The target is the Thoeris anti-defense 2-like domain-containing protein.

Target sequence: MDFGKAIEALKQMKKVARKGWNGKGMFVYYVPANSYPTVTEVAKKEFGEVAHYNPYFAIKTVSGTISTWVPSVGDCLAEDWEVVA

Starting minibinder: SRMERLIEALRRAAREYERARSEGERMRAVRRLAEALAEIYELKPDGEFLHAVAMEMGLSERERRALFRMIEELRQ

Co-folded model of the target and the binder:
Amino acid sequence: MDFGKAIEALKQMKKVARKGWNGKGMFVYYVPANSYPTVTEVAKKEFGEVAHYNPYFAIKTVSGTISTWVPSVGDCLAEDWEVVA
Amino acid sequence: SRMERLIEALRRAAREYERARSEGERMRAVRRLAEALAEIYELKPDGEFLHAVAMEMGLSERERRALFRMIEELRQ
């Protein structure tokens, strides 16, 4: 499926990946808005005891960690998107 | 409460990381961060909180990998 369909699937709380990632266990998913305690002095001074996070897309990386996902131009033009389990 | 003490432990580890003058000191702070986060995760599993902490602290990619590895080791 194309990028537009991948974005619609993400908004439906589905996981998506590119077929070209070749089963490396990577996928993109939607993270809803949430609130967490501040940890650093900068954050505590700026936000107080709790920081409020807007929703974002996250990616499970090849190393198994979580990162904020920003699509590349190649991701936007790709047609090898798929919903994964 | 236990959660309040663990949040304070996170804040202490963050201060140690901020004040670190060597890679050794930074990695010791990351270890203490992992210890607190592993206990927090056991009380309230939330992988997005772990990511938020790493992002707020500005951990390098290498330090993030070490953090998550340490958390996983501590949970076993």
């Amino acid at each position: 499926m194309d990028f537009g369909k991948a974005i619609e699937a993400l908004k439906q709380m589905k996981k998506v990946a590119r077929k070209g990632w070749n089963g490396k266990g990577m996928f993109v998913y939607y993270v809803p808005a949430n609130s967490y305690p501040t940890v650093t002095e900068v954050a505590k001074k700026e936000f107080g005891e709790v920081a409020h996070y807007n929703p974002y897309f996250a990616i499970k990386t090849v190393s198994g960690t979580i990162s904020t996902w920003v699509p590349s131009v190649g991701d936007c033009l790709a047609e090898d998107w798929e919903v994964v389990a | 409460s236990r959660m309040e003490r663990l949040i304070e432990a996170l804040r202490r580890a963050a201060r140690e990381y901020e004040r670190a003058r060597s890679e050794g000191e930074r990695m010791r702070a990351v270890r203490r961060l992992a210890e607190a986060l592993a206990e927090i995760y056991e009380l309230k599993p939330d992988g997005e909180f772990l990511h938020a902490v790493a992002m707020e602290m500005g951990l390098s990619e290498r330090e993030r990998r070490a953090l998550f590895r340490m958390i996983e080791e501590l949970r076993q």

All structures and binding outcomes here are computed predictions, not measurements.

The first candidate, p.Glu48Gln+p.Arg65Glu, is expected to weaken the complex greatly. In the starting design, which is the initial reference, binder Glu48 hydrogen-bonds to target Tyr29 and rests on target Val31, while binder Arg65 lies against target Ser63. Removing one charge and reversing another leaves no reliable binding pose, and either edit could be responsible.

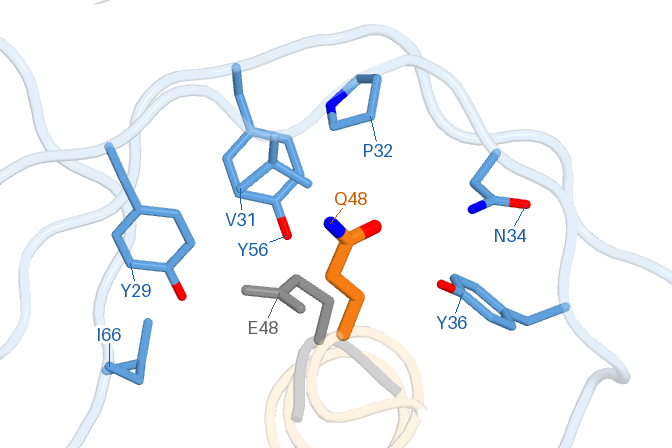
Position 48 in p.Glu48Gln near target Tyr29 and Val31, with the old side chain gray, the new one orange and target residues blue. Only one of the repeated predictions is pictured each time, with dashes for its possible hydrogen bonds; the discussion ignores those that don't recur across predictions.

With p.Glu56Ser applied, binding is presumably much reduced. Glu56, on binder helix 3, lies along target Thr38, Val39, Thr40 and Ala43, hydrogen-bonding to the Val39 and Thr40 backbone and the Thr40 side chain. Serine is probably too short to reach this loop.

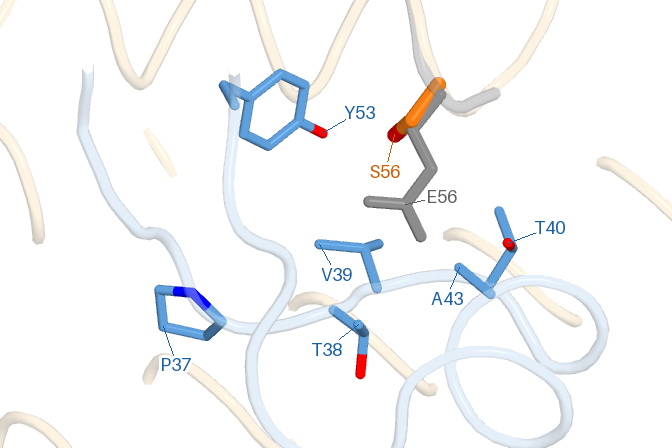
p.Glu56Ser, overlaid on the reference pose, near target Thr38, Val39 and Thr40.

Compared with the reference, the binder carrying p.Gly47Trp+p.Val53Trp shows a large loss of predicted affinity. Binder Gly47 only grazes target Ile66, and binder Val53 sits against target Val39. The complex becomes uncertain, perhaps because one or both indole rings cannot fit where small residues stood.

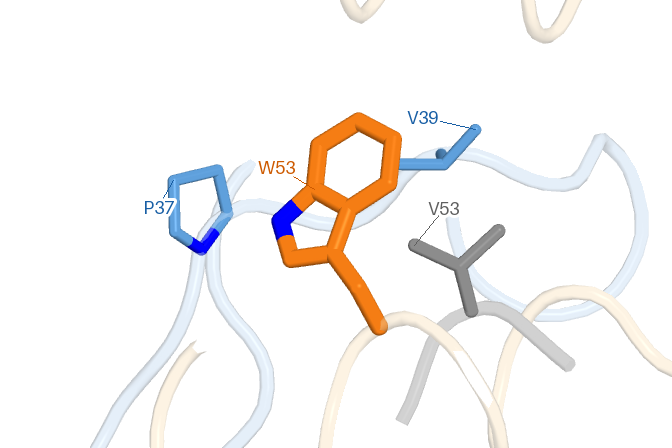
p.Val53Trp beside target Pro37 and Val39.

The p.Ala52Val candidate is computed to be inconsequential, so the reference stays. Like alanine, valine contacts target Tyr36 and Tyr53. Binder Glu48 gains packing on target Tyr29 and a hydrogen bond to target Tyr56, while binder Glu56 loses its packing on target Thr38. The site seems to accept a little more hydrophobic bulk without rewarding it.

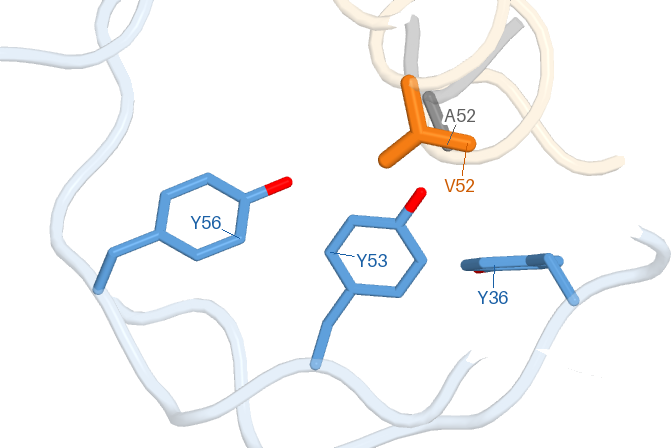
p.Ala52Val with target Tyr36, Tyr53 and Tyr56.

The binder bearing p.Asp46Asn falls far short of the reference in predicted binding. Asp46, in the loop before binder helix 3, packs against target Tyr36 and hydrogen-bonds to it. Asparagine is nearly the same size, so the carboxylate itself probably matters, perhaps as the stronger acceptor for the tyrosine hydroxyl.

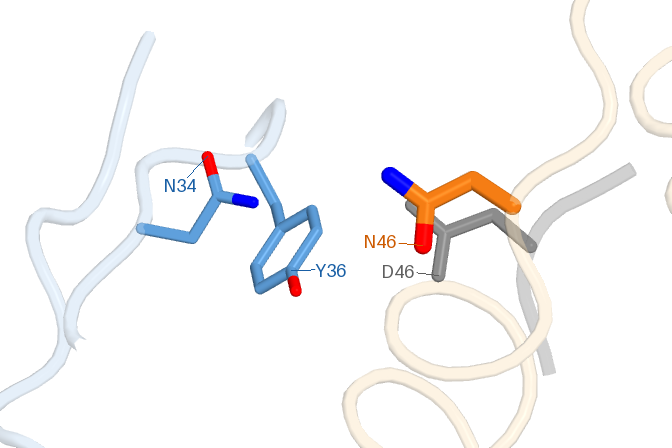
p.Asp46Asn next to target Asn34 and Tyr36.

The edit p.Ala14Trp is expected to weaken the complex severely. Ala14, on binder helix 1, touches target Val39, as do binder Leu10 and Val53. No convincing pose emerges with tryptophan, suggesting that it crowds the pocket holding this valine.

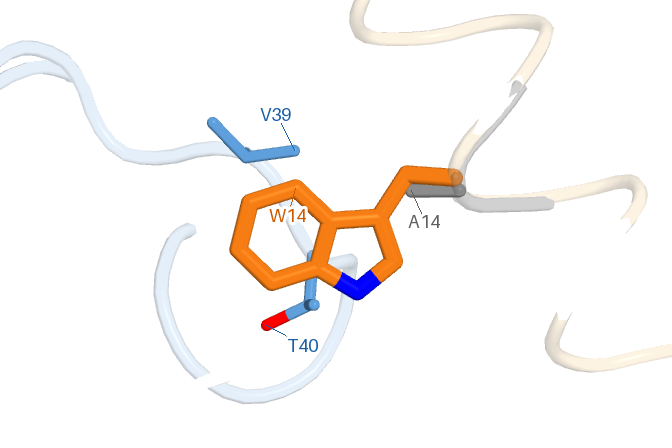
p.Ala14Trp, overlaid on the reference pose, near target Val39 and Thr40.

With p.Val53Glu+p.Met55Gln applied, binding is presumably far weaker. Binder Val53 contacts target Val39, whereas binder Met55 only brushes target Tyr53 and Thr68. A charge beside the nonpolar valine is a plausible cause, but both edits add polarity and their effects cannot be separated.

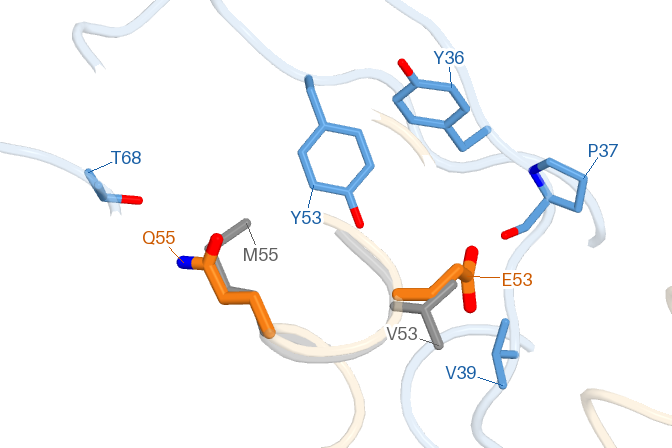
p.Val53Glu+p.Met55Gln, overlaid on the reference pose, with target Val39, Tyr53 and Thr68.

Relative to the reference, p.His51Trp brings a steep drop in modelled affinity. Binder His51 nestles against target Tyr56, Ile66 and Ser67, and hydrogen-bonds to target Thr68 and the Ile66 backbone. Tryptophan is larger and lacks histidine's acceptor nitrogen, so it probably cannot reproduce that fit.

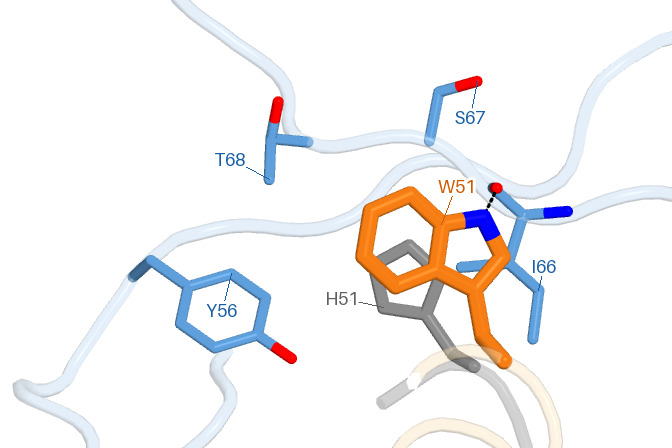
p.His51Trp among target Tyr56, Ile66, Ser67 and Thr68.

The computed verdict on p.Leu10Tyr+p.Met57Tyr is strongly detrimental. Binder Leu10 presses on target Val39, and binder Met57 sits at the fringe of target Val39 and Thr40. The variant has no well-defined pose. Rigid rings may overfill this region or disturb the binder's own core, though neither edit is tested alone.

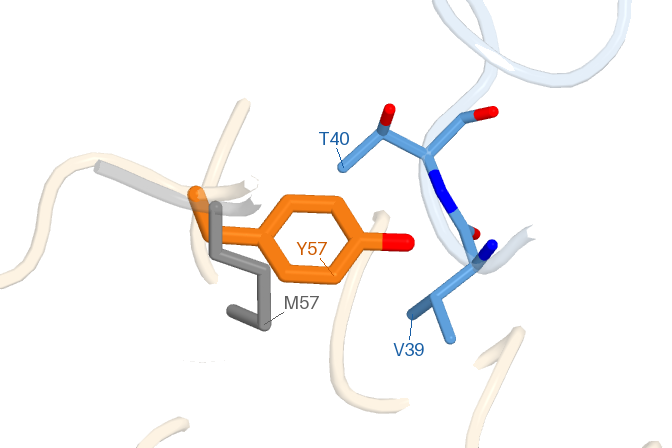
p.Met57Tyr, overlaid on the reference pose, beside target Val39 and Thr40.

The binder bearing p.Glu48Ile+p.Phe49Trp is predicted to underperform the reference by a wide margin. Isoleucine cannot make the hydrogen bond from binder Glu48 to target Tyr29, and tryptophan may be too broad to replace binder Phe49 against target Tyr36 and Pro37. Either could explain the result.

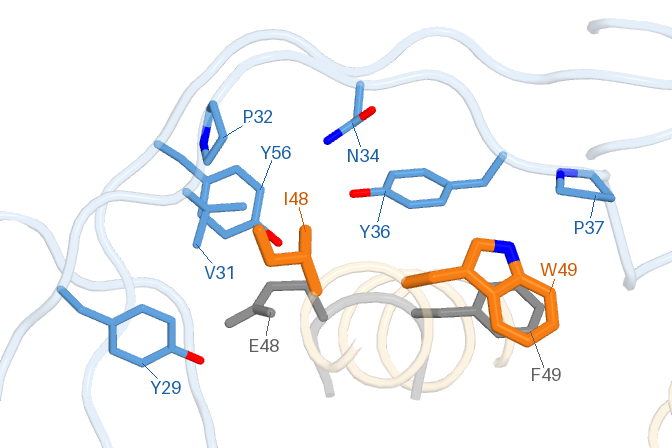
p.Glu48Ile+p.Phe49Trp near target Tyr29, Val31, Tyr36 and Pro37.

The pair p.Ala52Leu+p.Arg64Asn is expected to strengthen the complex greatly, and becomes the reference. Binder Leu52 keeps alanine's partners, target Tyr36 and Tyr53, and may fill the space between them better than alanine or valine. Binder Arg64 only skimmed target Ile66, whereas Asn64 settles against target Thr65. The credit cannot be divided between them.

Other contacts shift too. Binder Arg11 now packs on target Lys44, binder Glu18 hydrogen-bonds to the backbone of target Glu41, and binder Glu8 comes near the like-charged target Glu49. Binder Arg15 loses its salt bridge to target Glu41, and binder His51 no longer packs on target Tyr56 and Ser67.

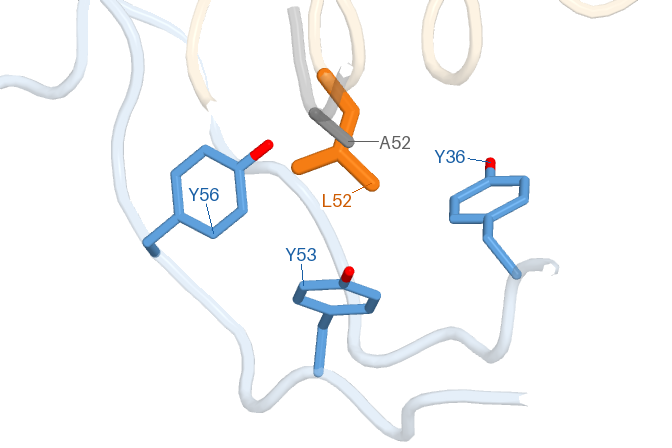
p.Ala52Leu with target Tyr36, Tyr53 and Tyr56.

With p.Glu48Asn applied, binding is presumably enhanced, and the edit is carried forward. Binder Glu48 packed on and hydrogen-bonded to target Tyr29. Asn48 rests on target Val31 instead, and binder Met55 gains contact with target Tyr56. The bond to Tyr29 thus looks dispensable in this reference, and a short, neutral side chain may suit the nonpolar valine.

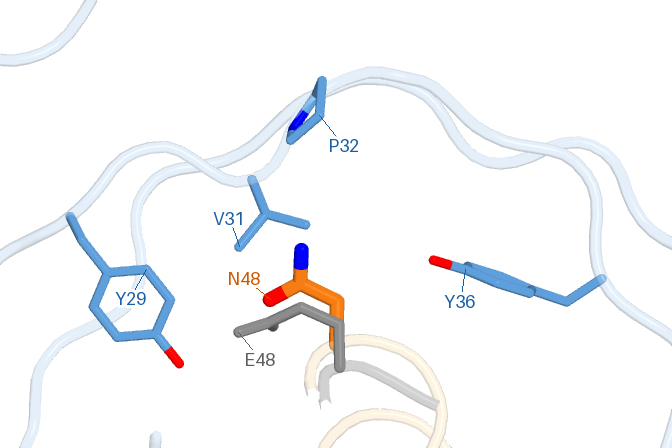
p.Glu48Asn near target Tyr29 and Val31.

Compared with the new reference, the binder carrying p.Arg19Glu shows essentially no change in predicted affinity, and the edit is not kept. Binder Arg19 forms a salt bridge with target Glu41, while Glu19 has no lasting contact with the target. That ion pair apparently contributes little.

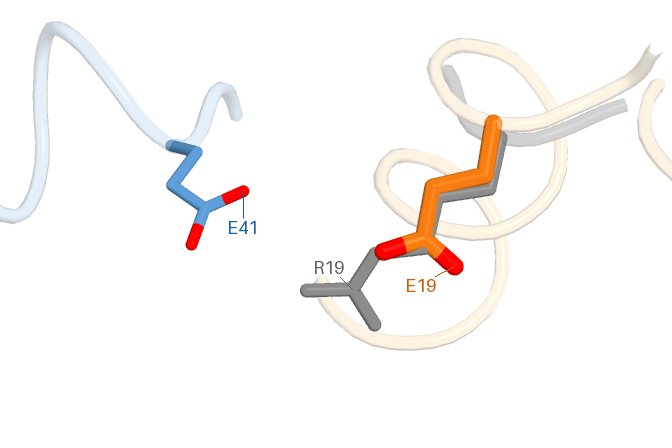
p.Arg19Glu and target Glu41.

The p.Phe49Tyr+p.Met55Ile candidate is computed to be beneficial and takes over as the reference. Binder Tyr49 keeps phenylalanine's packing on target Tyr36 and Pro37, gives up target Val39, and adds a hydrogen bond to the Pro37 backbone. At binder position 55, methionine touched target Tyr56 and Ser67, and isoleucine touches Ser67 and Thr68. The new hydroxyl and the branched side chain may each help, but neither is isolated.

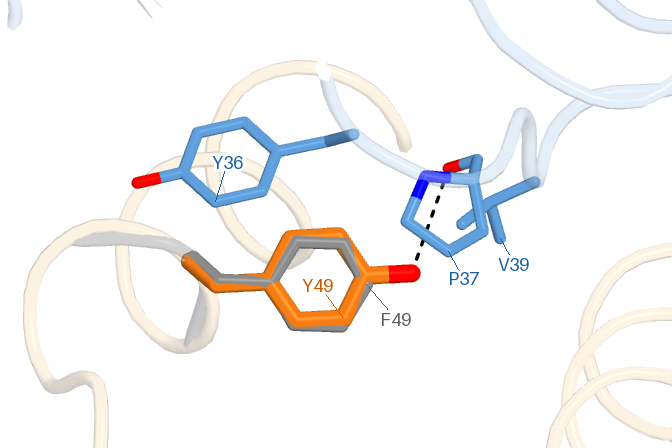
p.Phe49Tyr beside target Tyr36, Pro37 and Val39.

The binder bearing p.Asn48Asp+p.Tyr49Met does far worse than the reference in modelled binding, with no dependable pose. Aspartate brings a charge to where binder Asn48 meets target Val31. Methionine removes both the ring that lay on target Tyr36 and Pro37 and the hydroxyl that bonded to the backbone. Their shares of the loss are unknown.

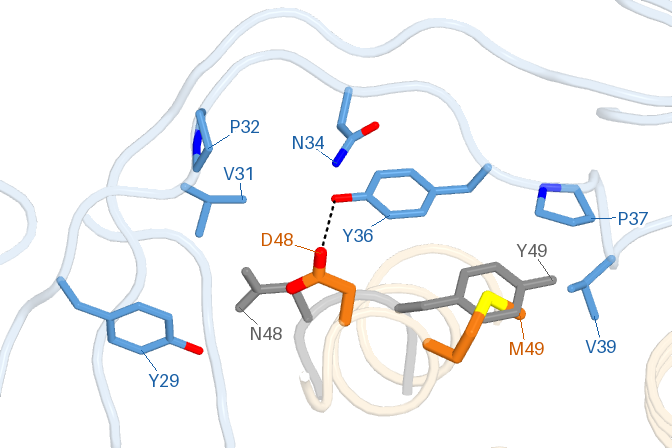
p.Asn48Asp+p.Tyr49Met near target Val31, Tyr36 and Pro37.

The edit p.Arg11Lys is expected to weaken the complex sharply. Binder Arg11 hydrogen-bonds to the side chain and backbone of target Thr38, and makes a salt bridge and a backbone hydrogen bond with target Glu49. It also packs on target Val39 and Lys44, despite the latter's like charge. Lysine keeps the positive charge, so the network probably depends on the reach and multiple donors of the guanidinium group.

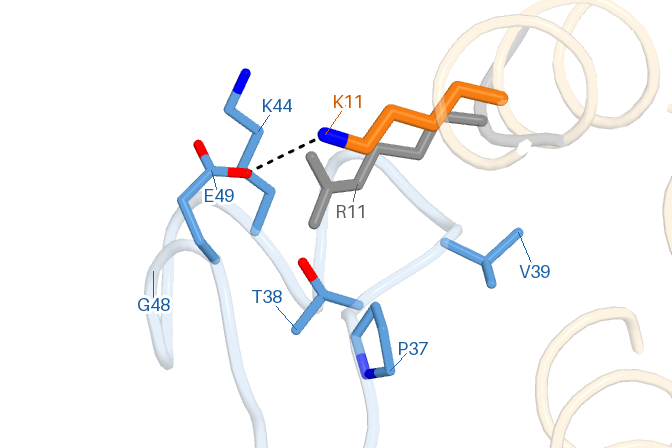
p.Arg11Lys with target Thr38, Val39, Lys44 and Glu49.

With p.Ile55Gln+p.Glu56Arg applied, binding is presumably greatly reduced. Binder Ile55 lies on target Ser67 and Thr68, and in this reference binder Glu56 packs against and hydrogen-bonds to target Tyr53. Glutamine makes the first contact more polar, and arginine turns an acceptor into a long, positive donor. The result echoes the loss with p.Glu56Ser, although glutamine may contribute.

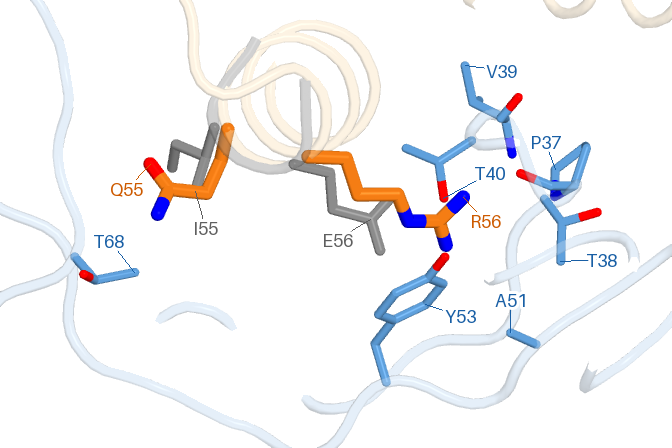
p.Ile55Gln+p.Glu56Arg, overlaid on the reference pose, near target Thr40, Tyr53 and Thr68.

The best design overall carries p.Glu48Asn+p.Phe49Tyr+p.Ala52Leu+p.Met55Ile+p.Arg64Asn. It is predicted to bind far better than the starting design, with a confidently modelled interface.

Final minibinder: SRMERLIEALRRAAREYERARSEGERMRAVRRLAEALAEIYELKPDGNYLHLVAIEMGLSERENRALFRMIEELRQ

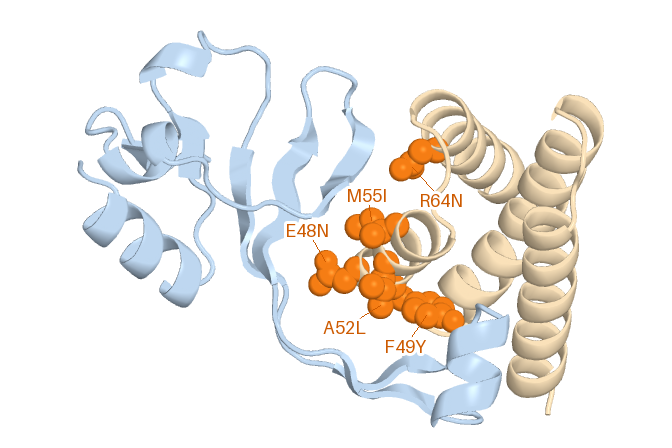
The final complex, with the target pale blue, the binder pale orange and the side chains that differ from the start as orange spheres.

The predictions favor a binder that holds the target's stretch from Tyr36 to Val39 between helices 1 and 3. Target Val39 suits nonpolar neighbors of modest size, here binder Leu10, Ala14 and Val53. Target Tyr36, Pro37 and Tyr53 are well served by tyrosine at binder position 49 and leucine at 52, though each arrived with a second edit, as did Ile55 and Asn64 along target Thr65 to Thr68. Beside target Val31, binder position 48 does better with asparagine than glutamate.

The favored polar residues on the binder are specific: Arg11 for target Thr38 and Glu49, Asp46 for target Tyr36, His51 by target Ile66, and Glu56, which ends up at target Tyr53. The salt bridge to target Glu41 appears optional. The predictions argue against tryptophan at the tight positions tried, against bulk or charge around target Val39, and against even conservative replacements of binder Arg11 and Asp46.